Mutating a nanobody against an Arthrobacter DUF1918 protein

The target is a DUF1918 domain-containing protein from Arthrobacter: MTSQQSALTDFSALERGQQITLRHHTGNQFSGVLEDRADDASVVWIRLDDGAGRRLFHHEDGYVVGG

The starting binder is a nanobody, numbered sequentially along its chain: QVQLVESGGGLVQAGDSLRLSCAASGRTSSNFVYAWFRQAPGKEREFVAAIWDKERVTYYADSVRGRFTISKDNAKNTVNLRMNSLKSEDTAIYYCAAVGRYPGINLEDEDEYDYWGQGTQVTVSS

Modelled complex:
């Protein structure tokens, strides 16, 4: 059986307060603290290392967890 | 080419509730984030709440969390802000704003938003 599922980033293991880096294959990268995650792990809110405000990422955006 | 028109502002007493509406028209999409900002006299404009239409994800400034509720009515294409337990410090002009979401968007930054309404005054007397 062949799966056609696109790669979704797996946010389900991330915990509030965890330092993470999100990387995109284009070279874009964001580092910060996870402030919240949706219950279904579809979105995360990251407070970047340098400032105020939450940055919103969706698991289909193509960013992978690294770090 | 999106137009936003706020309504529902007025004079109320501390402790009252009020509902603001923002009618959106033009080339909107489900990927839009809609937000409310407010500006009190002599202060910088500040973020209040946002909703990302596609995922129905909501977002609140700490000062209003638990008292305000943002929602979207798809039939009328309106974004609503229900404000409960109003305080005198909630007195401000409230602005509706909109932008297409992109990865890493900073929903609290007014410079992210492309479209703005003209504002509606909310006055809370003590």
């Amino acid at each position: 059986m062949t799966s056609q599922q696109s790669a979704l980033t797996d946010f389900s293991a991330l915990e509030r307060g965890q330092q993470i880096t999100l990387r995109h294959h284009t070279g874009n990268q964001f580092s910060g603290v996870l402030e919240d995650r949706a219950d279904d792990a579809s979105v995360v809110w990251i407070r970047l290392d340098d400032g105020a405000g939450r940055r919103l990422f969706h698991h289909e955006d193509g960013y992978v967890v690294g770090g | 080419q999106v137009q936003l028109v706020e309504s529902g502002g007025g004079l109320v007493q501390a402790g009252d509730s009020l509902r603001l509406s923002c009618a959106a028209s033009g080339r909107t999409s489900s990927n839009f984030v809609y937000a409310w900002f407010r500006q009190a006299p002599g202060k910088e404009r500040e973020f209040v709440a946002a909703i990302w239409d596609k995922e129905r994800v909501t977002y609140y400034a700490d000062s209003v969390r638990g008292r305000f509720t943002i929602s979207k009515d798809n039939a009328k294409n309106t974004v609503n802000l229900r404000m409960n337990s109003l305080k005198s410090e909630d007195t401000a002009i409230y602005y509706c704003a909109a932008v297409g979401r992109y990865p890493g968007i900073n929903l609290e930054d007014e410079d992210e938003y492309d479209y703005w309404g003209q504002g509606t005054q909310v006055t809370v007397s003590s």

Every structure here is computed, and every effect on binding is a prediction from the modelled interface rather than a measurement.

Is the P103L variant predicted to enhance binding to the target? No, it reduces it sharply. Pro103, in the binder's CDR3 loop, rests against the target's Asp61 and Tyr63, and with leucine there the binder has no reliable placement. Proline is compact and restricts the backbone, so the larger, more flexible leucine may spoil both the fit and the shape of the loop.

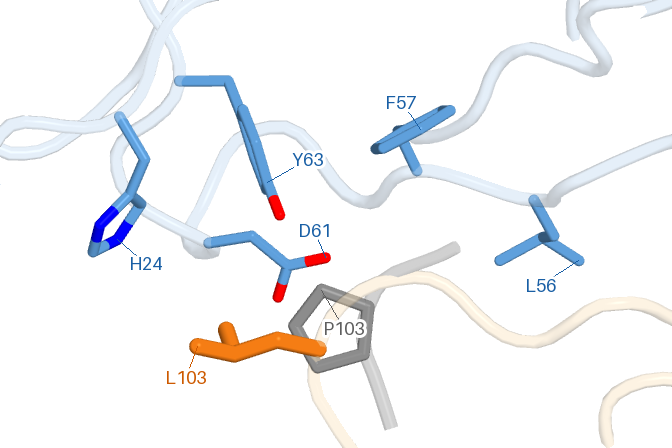
P103L, with the old side chain in gray, the new one in orange, and target residues including Asp61 and Tyr63 in blue. Dashes in these pictures mark polar contacts in a single prediction; the description keeps to bonds found in a majority of the models.

Would the E108Y variant be expected to bind less well than the parent sequence, meaning the best design so far? Yes, less well. Glu108 in CDR3 only grazes the target's Gly53 and Arg54, yet the tyrosine variant yields no trustworthy complex. Such light contact explains little, though a negative charge near that arginine may be useful.

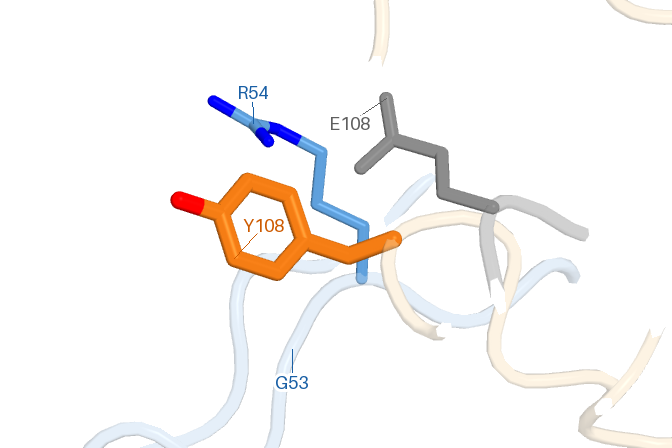
E108Y beside the target's Gly53 and Arg54.

In the model, does N106R tighten or loosen the complex? It loosens it considerably. Asn106 in CDR3 lies against the target's Arg55, and the mutation leaves the binder's position uncertain. A long, positive side chain is plausibly a poor neighbour for the target's Arg54 and Arg55.

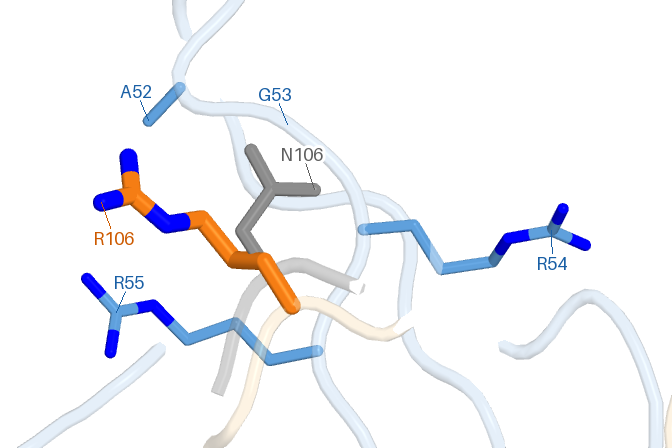
N106R with the target's Ala52 through Arg55.

Does the R101K variant retain, exceed or fall short of the parent's predicted binding? It falls short. The binder's Arg101, also in CDR3, leans on the target's Leu56 and forms a salt bridge with Asp61. Lysine keeps the charge but gives no dependable binding arrangement, which suggests that reach, shape or hydrogen-bond geometry matters beyond a positive charge.

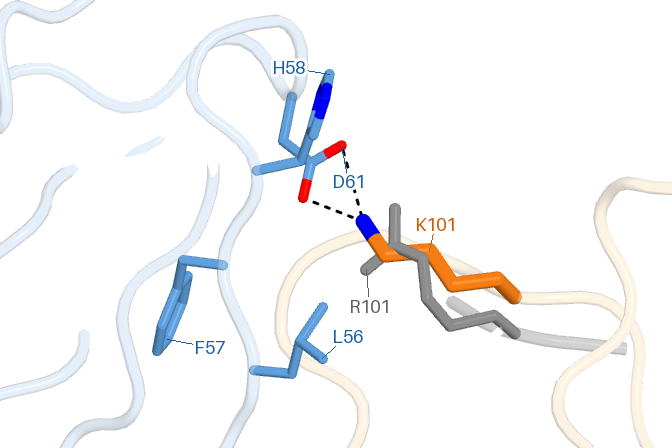
R101K near the target's Leu56, Phe57, His58 and Asp61.

What's the computed verdict on N106S? Unfavourable, with much weaker binding. Serine is small and neutral, yet it too leaves the complex poorly defined. Charge repulsion therefore cannot be the whole story at this position, and serine may be too short to reproduce asparagine's contact with the target's Arg55.

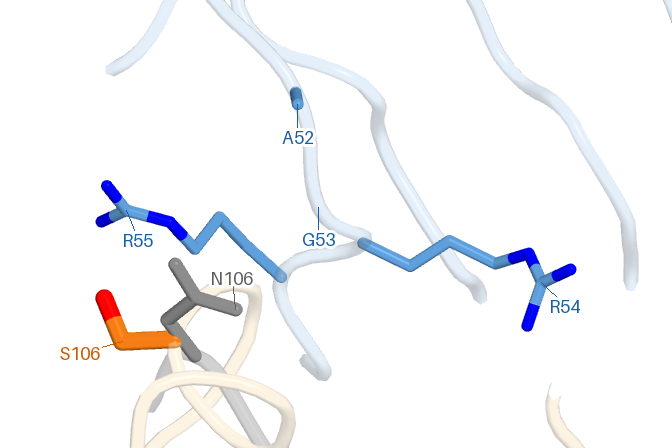
N106S laid onto the earlier design's pose, with the target's Ala52 through Arg55.

Does G104Y improve predicted binding? No, it weakens it greatly. Gly104 in CDR3 uses its backbone to hydrogen-bond with the target's Arg55 and with the backbone of Leu56. With tyrosine, no convincing complex emerges. Backbone pairing needs the chains to come close, and there is probably no room for an aromatic ring.

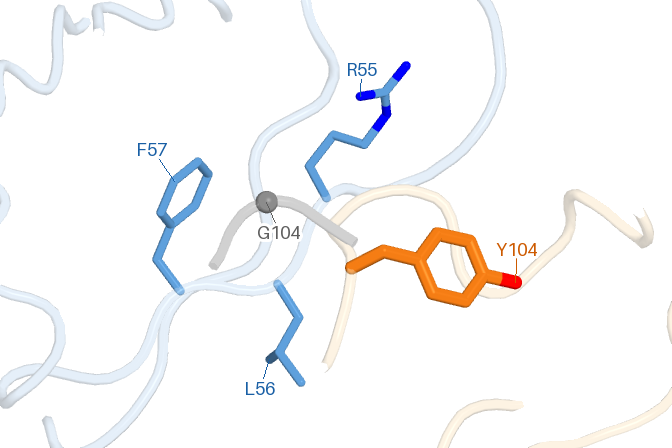
G104Y superimposed on the earlier design's pose, beside the target's Arg55, Leu56 and Phe57.

Would Y59F bind less well than the parent sequence in the model? No, it would bind better, and the mutation is carried forward. Tyr59 in the binder's CDR2 touches the target's Trp45 and Arg54. Phenylalanine keeps the Trp45 contact but not the one with Arg54, while the binder's Asn106 gains a hydrogen bond to the backbone of the target's Ala52. The ring appears to be the useful part, and dropping the hydroxyl may suit the hydrophobic face of the tryptophan.

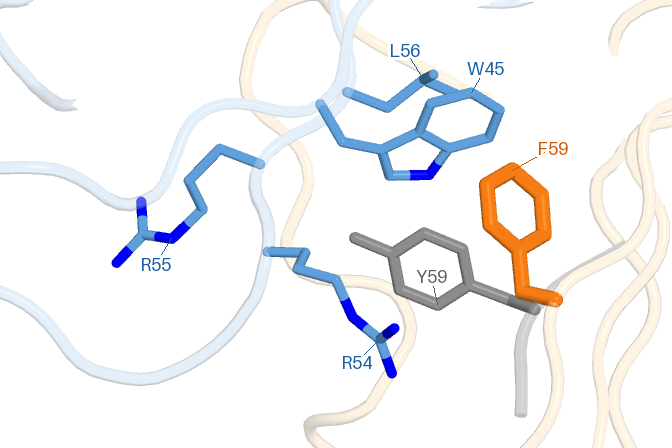
Y59F with the target's Trp45, Arg54, Arg55 and Leu56.

Does R101Y make the modelled complex tighter or looser? Tighter, so it joins Y59F in the parent sequence. Tyrosine gives up arginine's salt bridge but still lies against the target's Leu56, and now both presses on Asp61 and hydrogen-bonds to it. It also forms hydrogen bonds to the backbone of the target's Leu56 and His58. A rigid ring with a polar tip seems well matched to this partly greasy, partly polar patch.

Other contacts shift too. The binder's Leu107 reaches the target's Leu56, and the binder's Glu55 no longer sits near the like-charged Asp40 of the target. Meanwhile the binder's Lys54 loses a salt bridge with the target's Glu60, and the recently gained hydrogen bond to Ala52 disappears.

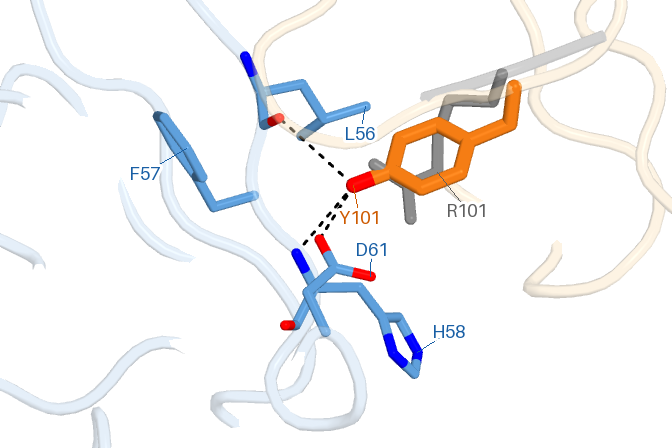
R101Y among the target's Leu56, Phe57, His58 and Asp61.

Does N106D match, beat or trail the parent's predicted binding? It trails. Aspartate lies against the target's Arg55 just as asparagine does, but gains no salt bridge, so the contacts don't explain the drop. With arginine, serine and aspartate all faring worse, the position seems to favour asparagine's particular size and neutral amide.

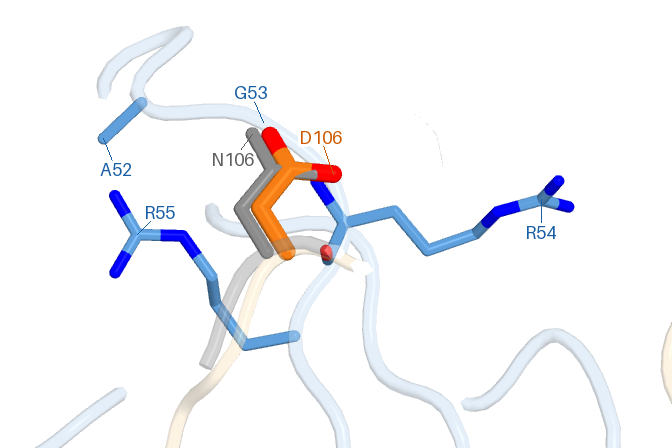
N106D next to the target's Ala52 through Arg55.

How does the model judge I105Y? Unfavourably, with weaker binding. Ile105 in CDR3 pairs its backbone with that of the target's Leu56 and also nestles against that residue. Tyrosine does both, but in CDR2, Val57 loses touch with the target's Trp45 while Phe59 gains contact with Leu56. The bulkier ring may be disturbing the neighbouring hydrophobic cluster.

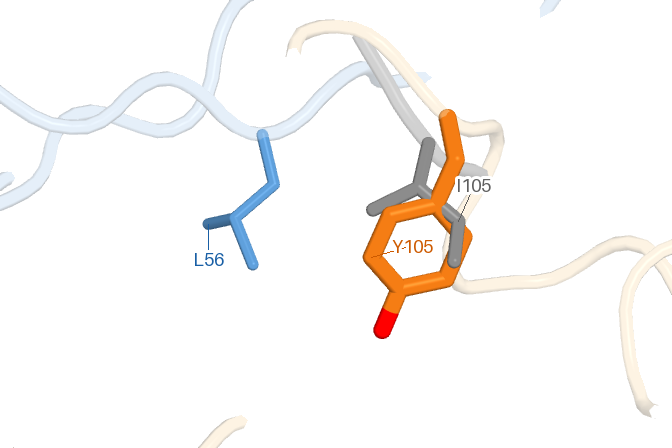
I105Y beside the target's Leu56.

Is P103T predicted to strengthen binding? No, it reduces it substantially. Threonine keeps proline's contact with the target's Asp61 and adds a hydrogen bond to it, and the binder's Phe59 picks up the target's Leu56. The contact with the target's Tyr63 is gone, however. The new hydrogen bond apparently cannot make up for proline's fit and rigidity.

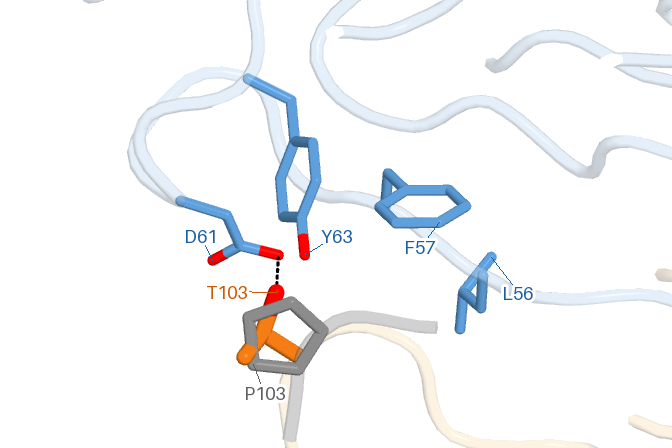
P103T with the target's Leu56, Phe57, Asp61 and Tyr63.

Would F32Y be expected to bind less well than the parent sequence? No, about as well, and the parent stays as it is. Position 32 lies in the binder's CDR1, and neither phenylalanine nor tyrosine makes lasting contact with the target. The added hydroxyl presumably has nothing there to engage.

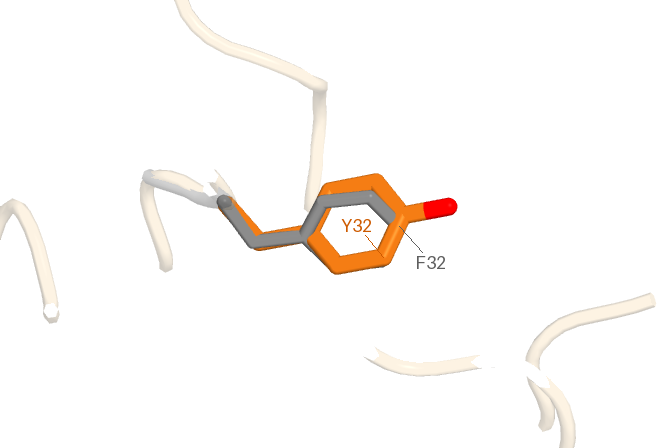
F32Y, with no target residue close enough to be drawn.

Does I105A tighten or loosen the computed complex? It loosens it markedly. Alanine preserves the backbone hydrogen bond with the target's Leu56 but loses isoleucine's packing against it, so backbone pairing alone seems insufficient. Taken with the tyrosine result, this points to a need for a medium-sized hydrophobic side chain.

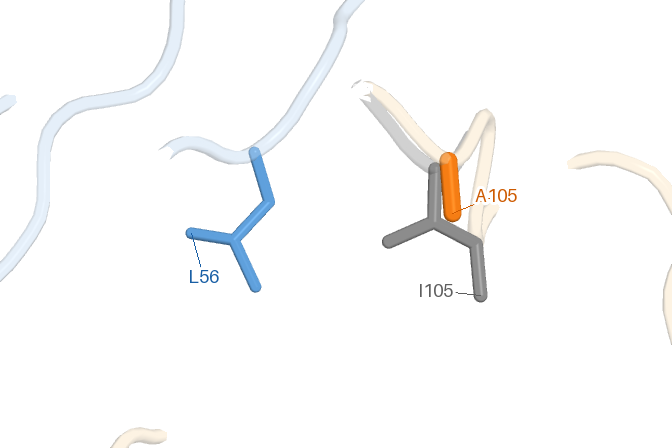
I105A beside the target's Leu56.

With Y59F and R101Y now in place, does P103L retain, exceed or fall short of the parent's predicted binding? It falls far short. Proline's contacts with the target's Asp61 and Tyr63 again give way to a complex that cannot be placed with confidence. The preference for proline thus holds in both backgrounds.

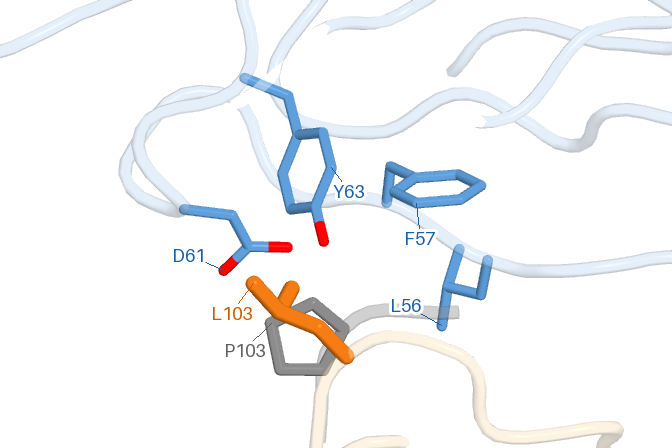
P103L laid onto the earlier design's pose, near the target's Leu56, Phe57, Asp61 and Tyr63.

What's the model's verdict on E55G? Favourable: binding improves, and the mutation enters the parent sequence. Glu55 in the binder's CDR2 rests on the target's His58 and hydrogen-bonds to it, whereas glycine merely brushes the target's Ser42 and His58. Next door, the binder's Arg56 gains a salt bridge with the target's Asp40. Removing a negative charge near that aspartate, or letting the loop bend more freely, may outweigh the lost hydrogen bond.

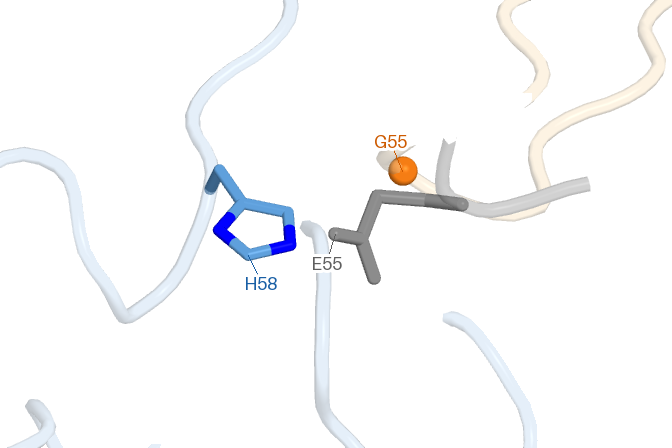
E55G near the target's His58.

Does Y101M enhance binding in the prediction? No, it reduces it severely. The binder's Tyr101 lies against the target's Leu56 and Asp61, with hydrogen bonds to Asp61 and the backbone of His58. Methionine offers neither the ring nor the hydroxyl, and the binder finds no well-defined position. Considered alongside lysine and arginine, it suggests that the site prefers a flat group able to donate hydrogen bonds.

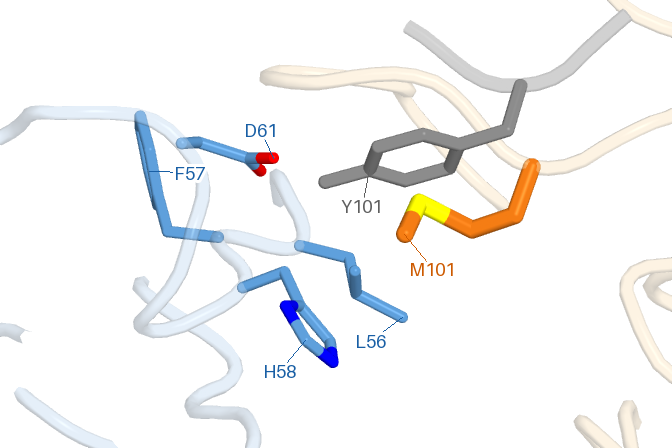
Y101M with the target's Leu56, Phe57, His58 and Asp61.

Would V57E be predicted to bind less well than the parent sequence? Yes, far less well. Val57 in CDR2 sits against the target's Val43 and Trp45, and glutamate keeps only Val43. The binder's Trp52 also loses the target's Leu56, and the salt bridge from the binder's Arg56 to Asp40 breaks, although the binder's Lys54 regains its bridge to Glu60. The likely problem is a charge pushed into a hydrophobic patch.

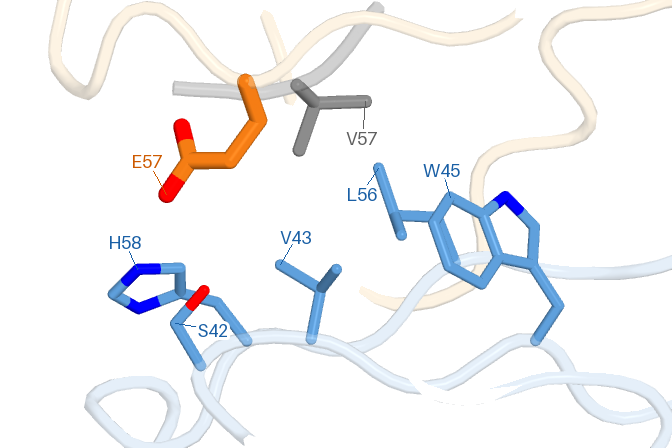
V57E among the target's Ser42, Val43, Trp45, Leu56 and His58.

In the model, does L107M tighten or loosen the complex? Neither, as binding is about the same, and the mutation is not kept. Leucine and methionine at this CDR3 position both touch the target's Leu56. They are hydrophobic and similar in size, which probably lets either do the job.

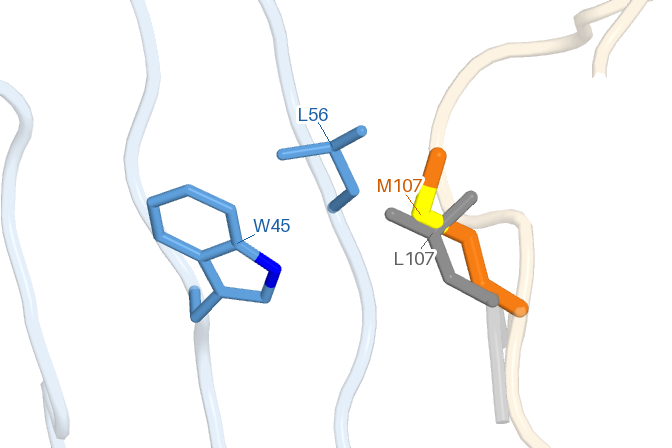
L107M near the target's Trp45 and Leu56.

Does V57I hold, raise or lower the parent's predicted binding? It roughly holds it, so valine stays. Isoleucine, another branched hydrophobic residue, keeps the contacts with the target's Val43 and Trp45. The salt bridge between the binder's Arg56 and the target's Asp40 is lost at no evident cost, a reason not to credit that bridge alone for the gain from E55G.

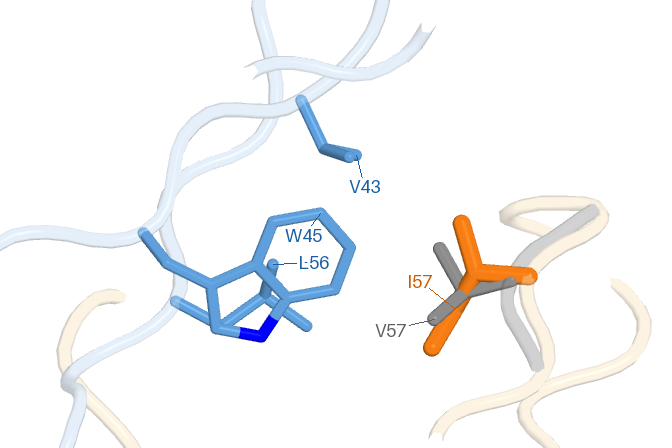
V57I with the target's Val43, Trp45 and Leu56.

The best design overall is E55G+Y59F+R101Y. It is predicted to bind far better than the starting nanobody, though its modelled interface carries only moderate confidence.

Its sequence is: QVQLVESGGGLVQAGDSLRLSCAASGRTSSNFVYAWFRQAPGKEREFVAAIWDKGRVTFYADSVRGRFTISKDNAKNTVNLRMNSLKSEDTAIYYCAAVGYYPGINLEDEDEYDYWGQGTQVTVSS

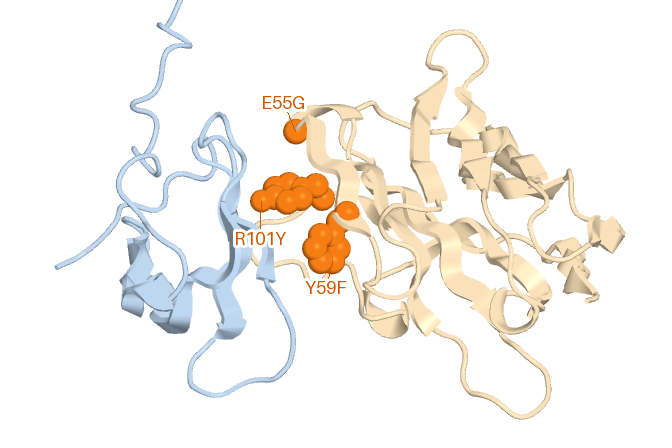
The final complex, with the target in pale blue, the binder in pale orange, and side chains that differ from the start as orange spheres.

The predictions favour a binder whose CDR3 pairs with the target's strand at Leu56. That means glycine at binder position 104 and isoleucine at 105 for the backbone hydrogen bonds, with Ile105 and a leucine or methionine at 107 packing against Leu56. On one side, the binder's Pro103 fits against the target's Phe57, Asp61 and Tyr63, while Tyr101 combines ring packing with hydrogen bonds to Asp61 and the His58 backbone. On the other, the binder's Asn106 meets the target's Arg55, and Glu108 forms a salt bridge with Arg54 in the final model.

In CDR2, the predictions favour hydrophobic cover for the target's Val43 and Trp45, from valine or isoleucine at 57 and phenylalanine at 59, and glycine over glutamate at 55. The binder's Trp52 also lies against the target's Leu56 and His58, though it was never varied. The changes to avoid are an acidic side chain at 57, bulk at 104, a much larger or smaller residue at 105, lysine or methionine at 101, and the loss of Pro103, Asn106 or Glu108. Throughout, a close fit seems to count for more than an extra charge or an isolated hydrogen bond.